The target is a YhcH/YjgK/YiaL family protein from Planctomycetia.

Target sequence: MIVSTLAEAGRYQALHPRFAKAFEYLRSLSPSNFAEGRHEIDGDDLFAIAWAGFGNGQADAVLEAHRKYIDIQYVVSGFDVMGWRPLEACERPKQAYDAEKDLAFYFDRPDCWCRVPAGSFAIFYPEDVHAPLAATTSMKKVVVKVKLD

Starting binder sequence: EDYDDYVLSYFWYYKDDNGNYIYNIKLRTKDGDIVFSAIVTEEELEEIIEEYGDVMEIYEVDIH

The predicted pose of the binder on its target:
């Protein structure tokens, strides 16, 4: 798991070939050009999902995991609260891996919670099980999905 | 009231203990202000789409 600011994103750019393009996309965003929905950057290899709404609170936030994609979860306005737990520590499956949705859920609870404000992001690899949407106030956020090779 | 100022969006949130999909829905103004959000069953979502789909924009945004 990586938590940082978009201003410092260059530090992490070498970790994946598509990260440079992902961060360039995020730098182009503002509250005034925010459009909810799916945005293709490079087909299914790199796309973003823009979303505006309320979180469900920490008690109701659910641990999810992906196998095919890295998540870059960026906050455009407001903040999110995101839980984290290593995949190897998750022992209580809630939903088995669904390959079409690239998604599994766990009843396990996060080991830590991070407040991610506007201008900041979290990067979640497949081994980073995460519980996003744990804030209770309105936010605008973007999830960039970076396909694993 | 006036449905043309509003947009409803939803996403699949989780499965319940019986394997049924549970949805998060939200109502917002076209300017982007969030009016409310709620957790609904698949059946409740289908009823909302049936009742309001002709009078406001309703769409899915999968944020997972």
């Amino acid at each position: 798991m990586i938590v940082s600011t978009l201003a410092e994103a260059g530090r992490y750019q070498a970790l994946h070939p598509r990260f440079a393009k992902a961060f360039e996309y995020l730098r182009s965003l503002s509250p005034s050009n925010f459009a909810e929905g799916r945005h293709e950057i490079d087909g299914d290899d790199l796309f973003a999902i823009a979303w505006a709404g309320f979180g469900n609170g920490q008690a109701d936030a659910v641990l999810e995991a992906h196998r095919k994609y890295i998540d870059i979860q960026y906050v455009v306005s407001g903040f999110d609260v995101m839980g984290w737990r290593p995949l190897e520590a998750c022992e209580r499956p809630k939903q088995a891996y669904d390959a079409e949705k690239d998604l599994a859920f766990y009843f396990d609870r996060p080991d830590c919670w991070c407040r991610v404000p506007a201008g900041s992001f979290a990067i979640f690899y497949p081994e980073d099980v995460h519980a996003p949407l744990a804030a209770t106030t309105s936010m605008k956020k973007v999830v960039v999905k970076v396909k694993l090779d | 009231e006036d449905y043309d100022d509003y947009v409803l969006s939803y996403f699949w949130y989780y499965k319940d203990d019986n394997g049924n999909y549970i949805y998060n829905i939200k109502l917002r103004t076209k300017d982007g202000d969030i009016v409310f959000s709620a957790i609904v069953t698949e059946e409740e979502l289908e009823e909302i789409i049936e009742e309001y789909g002709d009078v406001m924009e309703i769409y899915e945004v999968d944020i997972h």

Every structure and outcome here comes from computational prediction, not from measurement.

Q: Are the binder mutations Tyr13Ala and Lys15Val predicted to weaken binding?

A: No, binding looks unaffected. In the starting binder's first strand, Tyr13 hydrogen-bonds to the target's Asn56 and Asp60 backbone, and Lys15 rests against its Gln95. The candidate cannot be placed confidently on the target, so contacts cannot explain the tie. The starting design remains the current lead.

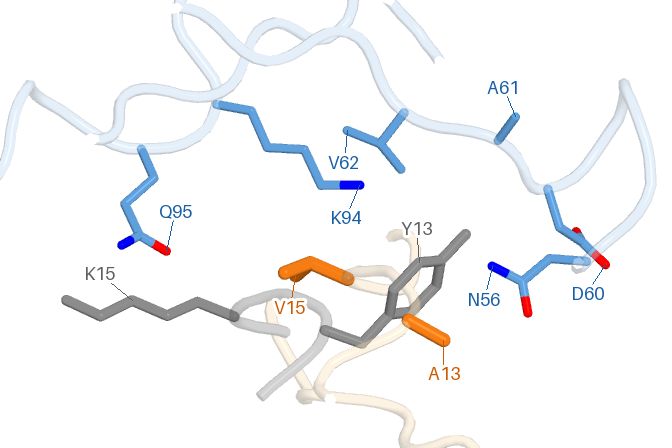
Tyr13Ala and Lys15Val near target Asn56, Asp60 and Gln95, with old side chains gray, new ones orange and target residues blue. These views use one predicted model apiece and draw its polar contacts as dashes; some don't hold up in repeat predictions, and the text doesn't count them.

Q: Is the Lys15Trp, Val61Tyr, His64Thr candidate expected to bind less well than the current lead?

A: Yes, less well. Val61 normally touches target Glu36 and Trp51, while the terminal His64 hydrogen-bonds to target Glu64 and lies against Leu103 and Phe105. Threonine is shorter and has no ring, but the modelled pose is too uncertain to show which mutation matters.

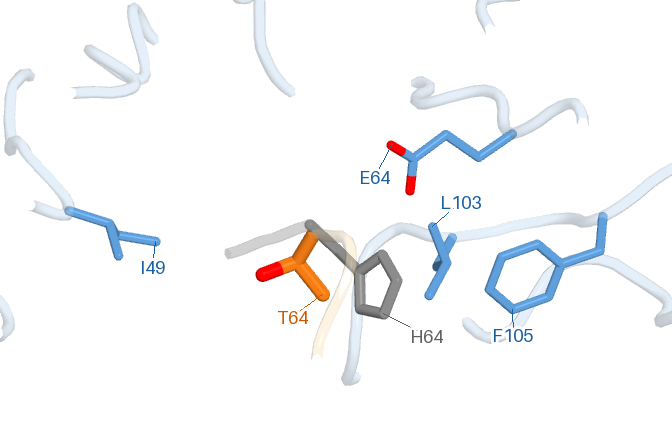
His64Thr beside target Glu64, Leu103 and Phe105.

Q: Do Trp12Phe, Tyr14His and Lys15Val together enhance predicted binding?

A: Yes, they do, and this becomes the current lead. Phe12 keeps tryptophan's contacts with target Lys101, Leu103 and Phe105. His14 leaves target Lys94 for Val62 and Phe105, and Val15 adds packing and a backbone hydrogen bond to Lys94. Smaller side chains may let the first strand settle closer, although Tyr13 loses its hydrogen bond to target Asn56.

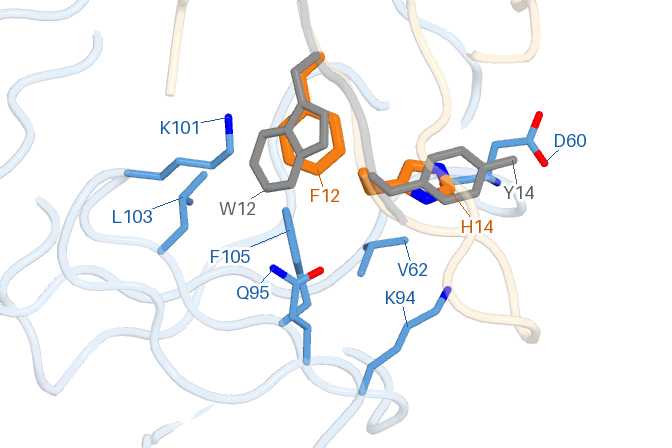
Trp12Phe and Tyr14His among target Val62, Lys94, Leu103 and Phe105.

Q: Which word fits the predicted binding of Asp17Thr: stronger or weaker?

A: Neither; about equal. This loop residue gives up a salt bridge with the target's Lys94 and touches its Phe107 instead, while His14 picks up a hydrogen bond to Lys94. The exchanges may cancel out, and Asp17 stays.

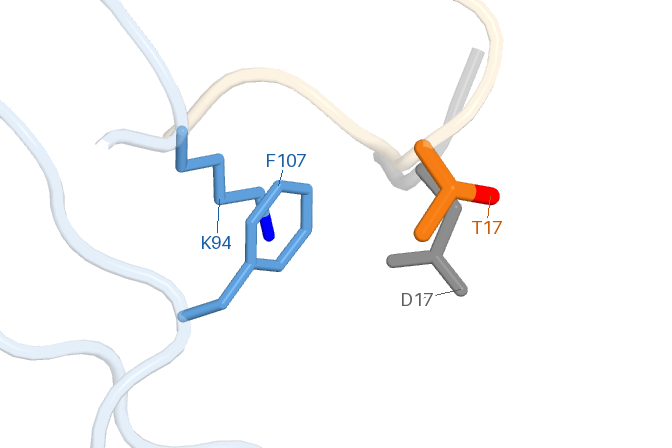
Asp17Thr with target Lys94 and Phe107.

Q: Does Ser37Gln weaken binding in the model?

A: No, it strengthens it. Serine, on the third strand, only grazes target Phe54. Glutamine lies against target Trp51 and Phe54 and hydrogen-bonds to the Phe54 backbone, and Tyr13 regains its bond to Asn56. The extra reach and polar tip probably explain the gain. This candidate is now the current lead.

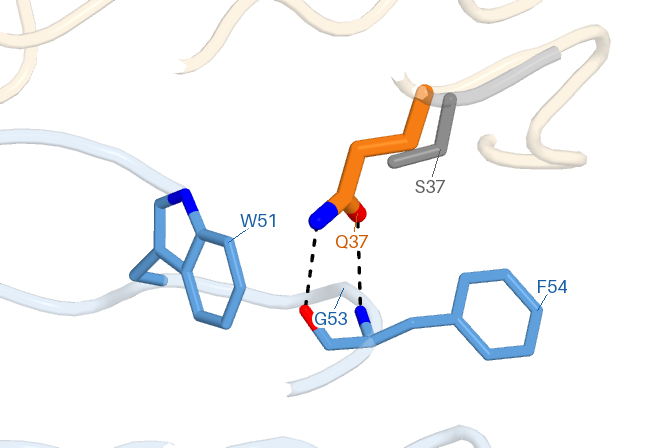
Ser37Gln beside target Trp51 and Phe54.

Q: Is the Phe12Leu, Ile63Arg, His64Glu candidate predicted to bind less well than the current lead?

A: Yes, less well. Leu12 no longer reaches target Phe105. Arg63 trades the hydrophobic patch of target Ile49, Trp51 and Val143 for a salt bridge with the target's Glu64. The binder's new Glu64 loses histidine's hydrogen bonds and only brushes the surface. Charged side chains seem a poor match for this partly greasy site, though no mutation is tested alone.

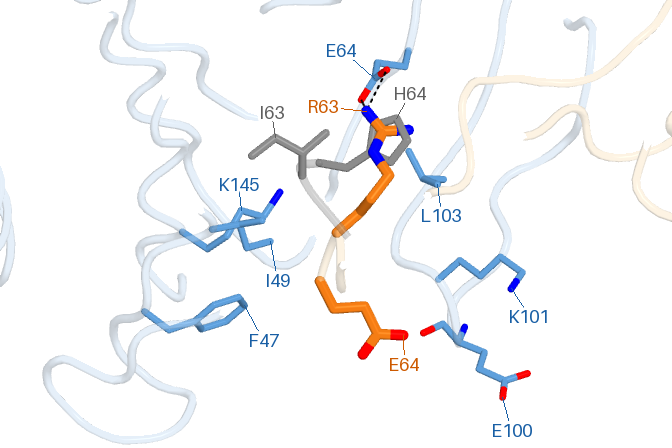
His64Glu and Ile63Arg near target Ile49, Glu64 and Lys145, with the old binder laid onto the new pose.

Q: Does Val40Ile enhance computed binding?

A: No, binding is unaltered. Neither side chain makes lasting contact with the target from this third-strand position, so the added methyl group presumably has nothing there to grip. Val40 stays.

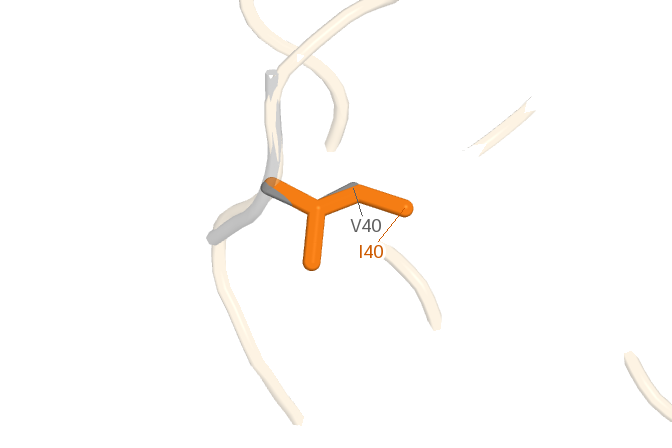
Val40Ile, with no target residue close enough to draw.

Q: With Tyr13Phe and Lys26Arg, is predicted binding stronger or weaker?

A: Much weaker. Phe13 still touches target Asn56 but lacks the hydroxyl to hydrogen-bond with it. Arg26, on the second strand, keeps lysine's salt bridge to target Glu36 and its bond to the Ala52 backbone. Ile63 slips off target Ile49. These modest shifts do not readily explain so large a drop, and either mutation could be responsible.

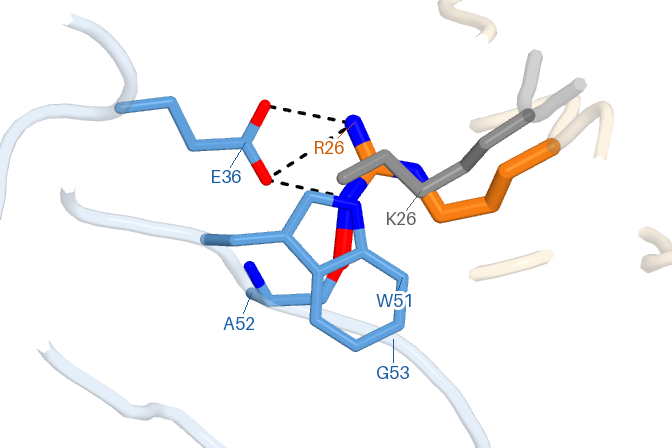
Lys26Arg with target Glu36, Trp51 and Ala52.

Q: Are Phe12Lys and Tyr13Arg expected to weaken binding?

A: Yes, they are. Lys12 loses the hydrophobic contacts with target Leu103 and Phe105 and brings a positive charge close to the target's Lys101. Arg13 still hydrogen-bonds to target Asn56 but no longer lies against it. Lost ring packing and charge repulsion are plausible causes.

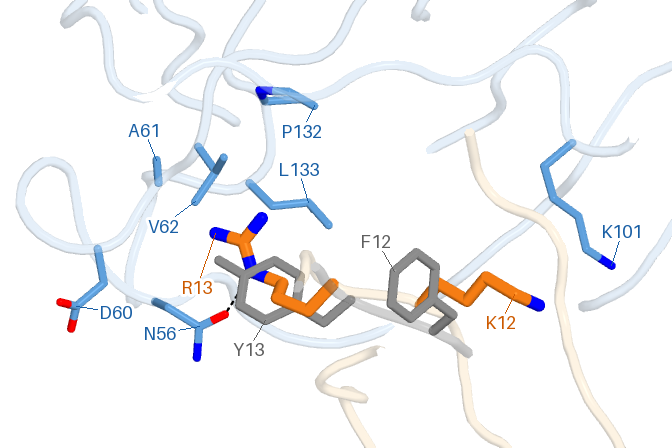
Tyr13Arg and Phe12Lys near target Asn56 and Lys101.

Q: In the model, does the His64Tyr candidate bind less well than the current lead?

A: Yes, far less well. Tyrosine keeps the packing against target Glu64, Leu103 and Phe105, but the hydrogen bonds to Glu64 and His66 disappear. Phe12 also comes away from target Lys101 and Leu103, and His14 from Phe105. In this pose, histidine's compact polar ring seems to supply a fit that the larger ring cannot.

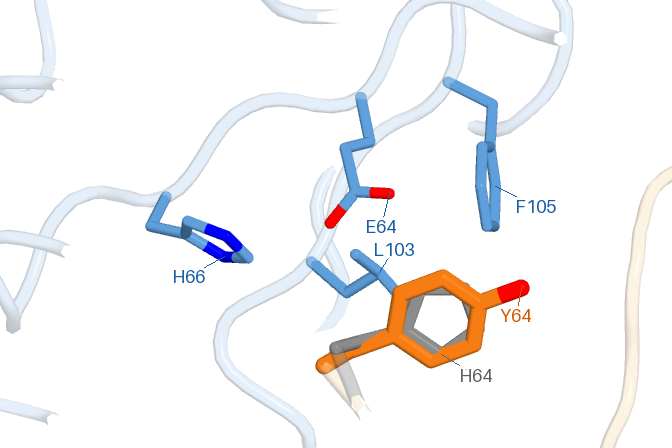
His64Tyr among target Glu64, His66, Leu103 and Phe105.

Q: Do Phe11Val, Ile34Met, Val61Leu and His64Tyr together enhance predicted binding?

A: No, binding is essentially unaltered. Val11 and Met34 retain only glancing contact with target Trp51 and Gly53, respectively. Leu61 shifts from target Trp51 toward Glu36, and Tyr64 moves to Lys101. Meanwhile Tyr13 reaches target Leu133 and His14 bonds to the Asp60 backbone. A rearranged interface may offset the cost of His64Tyr, but the contacts leave this unclear. The current lead stands.

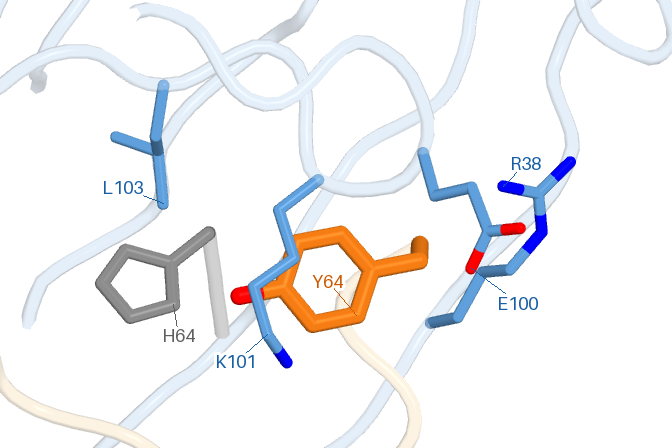
His64Tyr near target Lys101 and Leu103, with the old binder laid onto the new pose.

Q: Stronger or weaker: which describes the computed binding with Tyr13Pro and His14Tyr?

A: Weaker, by a wide margin. Position 13 loses target Asn56, and Tyr14 only skims target Phe105 and Leu133, where histidine sits against Val62 and Phe105. Phe12 and Ile34 shed contacts too. Proline lacks a backbone NH and suits strands poorly, so it may distort this one, although its effect is not isolated.

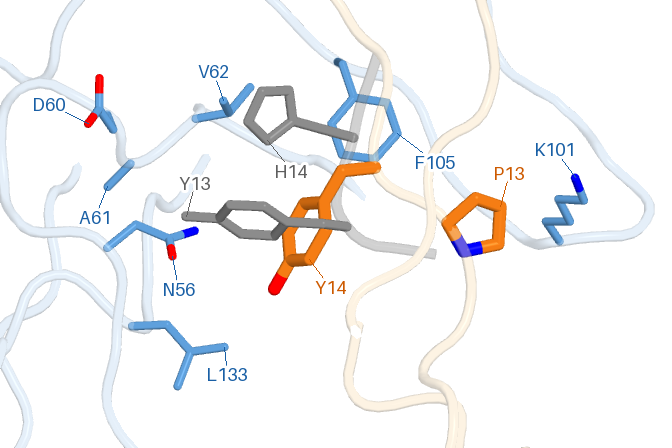
His14Tyr and Tyr13Pro near target Asn56, Val62 and Phe105.

Q: Do His14Tyr and Val61Tyr weaken predicted binding?

A: Yes, they do. Tyr14 keeps histidine's contacts, and Tyr61, on the fourth strand, adds target Glu36 to valine's Gly37 and Trp51. However, Tyr59 loses its hydrogen bond to Glu36 and Ile34 leaves target Gly53. The bulkier rings may nudge their neighbours out of position.

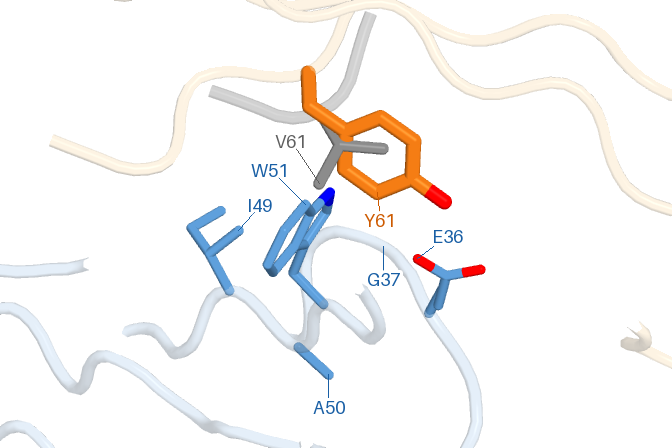
Val61Tyr beside target Glu36, Gly37 and Trp51.

Q: Is the Val61Ile, Ile63Leu candidate expected to bind less well than the current lead?

A: No, it binds better in the model and takes over as the current lead. Ile61 touches target Glu36 in place of Gly37 and Trp51. Leu63 keeps target Trp51 but not Ile49 or Val143. His14 gains a bond to the target's Asp60 backbone as Tyr13 loses its bond to Asn56. The contacts offer no clear reason for the gain; side-chain shape may matter.

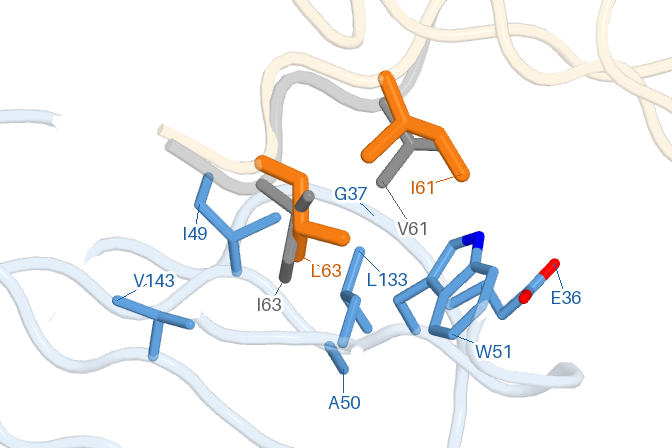
Ile63Leu and Val61Ile near target Glu36, Ile49 and Trp51.

Q: Do Arg28Ala, Thr41Ser, Gly53Lys and Ile58Val enhance modelled binding?

A: Yes, and all are carried into the current lead. Ala28 gives up arginine's salt bridge to target Glu36, so that pairing appears dispensable while Lys26 remains. The other positions have no stable target contact before or after. Lysine suits the binder's helix better than glycine does, which could help indirectly, but the contacts do not explain the improvement.

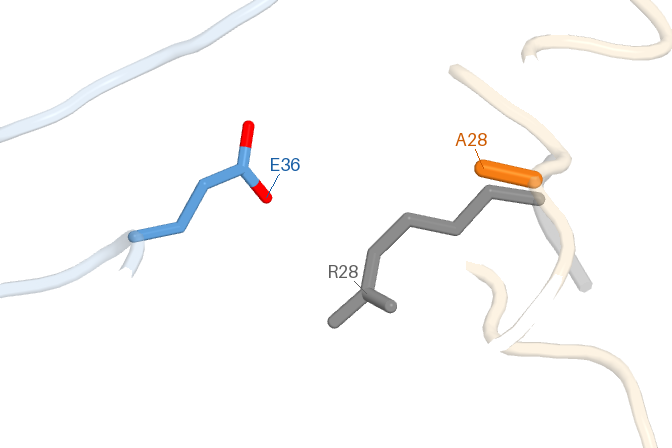
Arg28Ala with target Glu36.

Q: Is predicted binding stronger or weaker with Glu1Gly, Asp4Ser and Leu45Ala?

A: Neither; about equal. Positions 1 and 4 lie in the binder's opening loop and position 45 in its helix. None holds a contact with the target in either form, which probably explains the tie. The mutations are not kept.

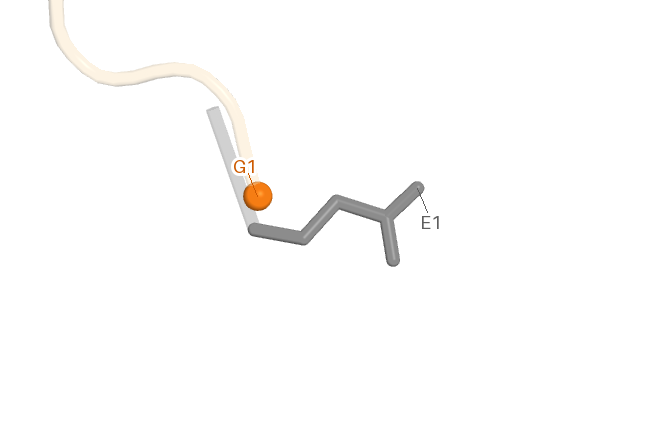
Glu1Gly, with no target residue near enough to show.

Q: Are Phe11Ile, Val15Ile, Lys26Arg and His64Phe predicted to weaken binding?

A: Yes, severely. Ile11 loses target Leu133, and Ile15 stops packing against target Lys94, while Arg26 keeps lysine's polar contacts. Phe64 cannot hydrogen-bond to target Glu64 through its ring, and it also loses Phe105 and the backbone bond to His66. This resembles His64Tyr alone, but Lys26Arg has also appeared in a large drop, so the cause remains open.

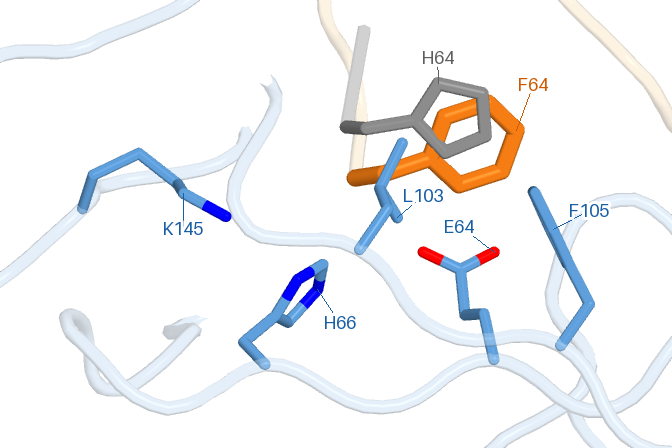
His64Phe among target Glu64, His66, Leu103 and Phe105.

Q: Is the Lys26Ile, Ile34Tyr, Ile39Met, Leu63Ile candidate computed to bind less well than the current lead?

A: Yes, less well. Ile26 touches target Trp51 but forfeits the salt bridge to Glu36 and the bond to the Ala52 backbone. Tyr34 keeps target Phe54 but loses Gly53. Met39 stays against target Asn56 and Asp60, and Ile63 keeps Trp51 but not Ile49. Losing lysine's polar contacts is a likely contributor, though it is not tested alone.

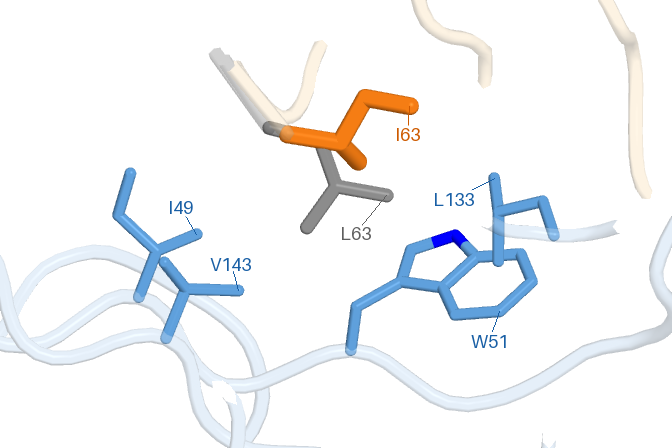
Leu63Ile beside target Ile49 and Trp51.

The best design overall carries Trp12Phe, Tyr14His, Lys15Val, Arg28Ala, Ser37Gln, Thr41Ser, Gly53Lys, Ile58Val, Val61Ile and Ile63Leu. It is predicted to bind far better than the starting design, with a confidently modelled interface.

Final binder sequence: EDYDDYVLSYFFYHVDDNGNYIYNIKLATKDGDIVFQAIVSEEELEEIIEEYKDVMEVYEIDLH

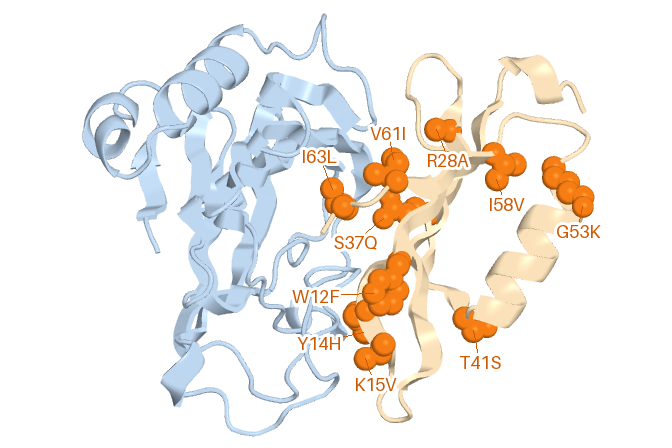
The final complex, with the target pale blue, the binder pale orange and side chains that differ from the start as orange spheres.

For this target, the predictions favor hydrophobic binder residues on two patches: Phe11 and Leu63 against target Trp51, and Phe12 against target Leu103 and Phe105. Compact His14 and Val15 fit along target Val62 and Lys94, with Tyr13 beside target Asn56. Medium aliphatic side chains suit positions 34 and 61, which meet target Phe54 and Glu36, respectively.

The favored polar anchors are Gln37, long enough to reach the target's Phe54 backbone; Lys26, pairing with target Glu36 and the Ala52 backbone; and His64, which both packs and hydrogen-bonds near target Glu64. Single mutations support Gln37 and His64 directly, while the other preferences rest on combined changes and modelled contacts.

The predictions argue against charges at positions 12 and 63, proline at 13, tyrosine at 14 or 61, and replacing Lys26, even with arginine. Larger rings at 64 are also disfavored, with tyrosine tolerated only in a rearranged interface.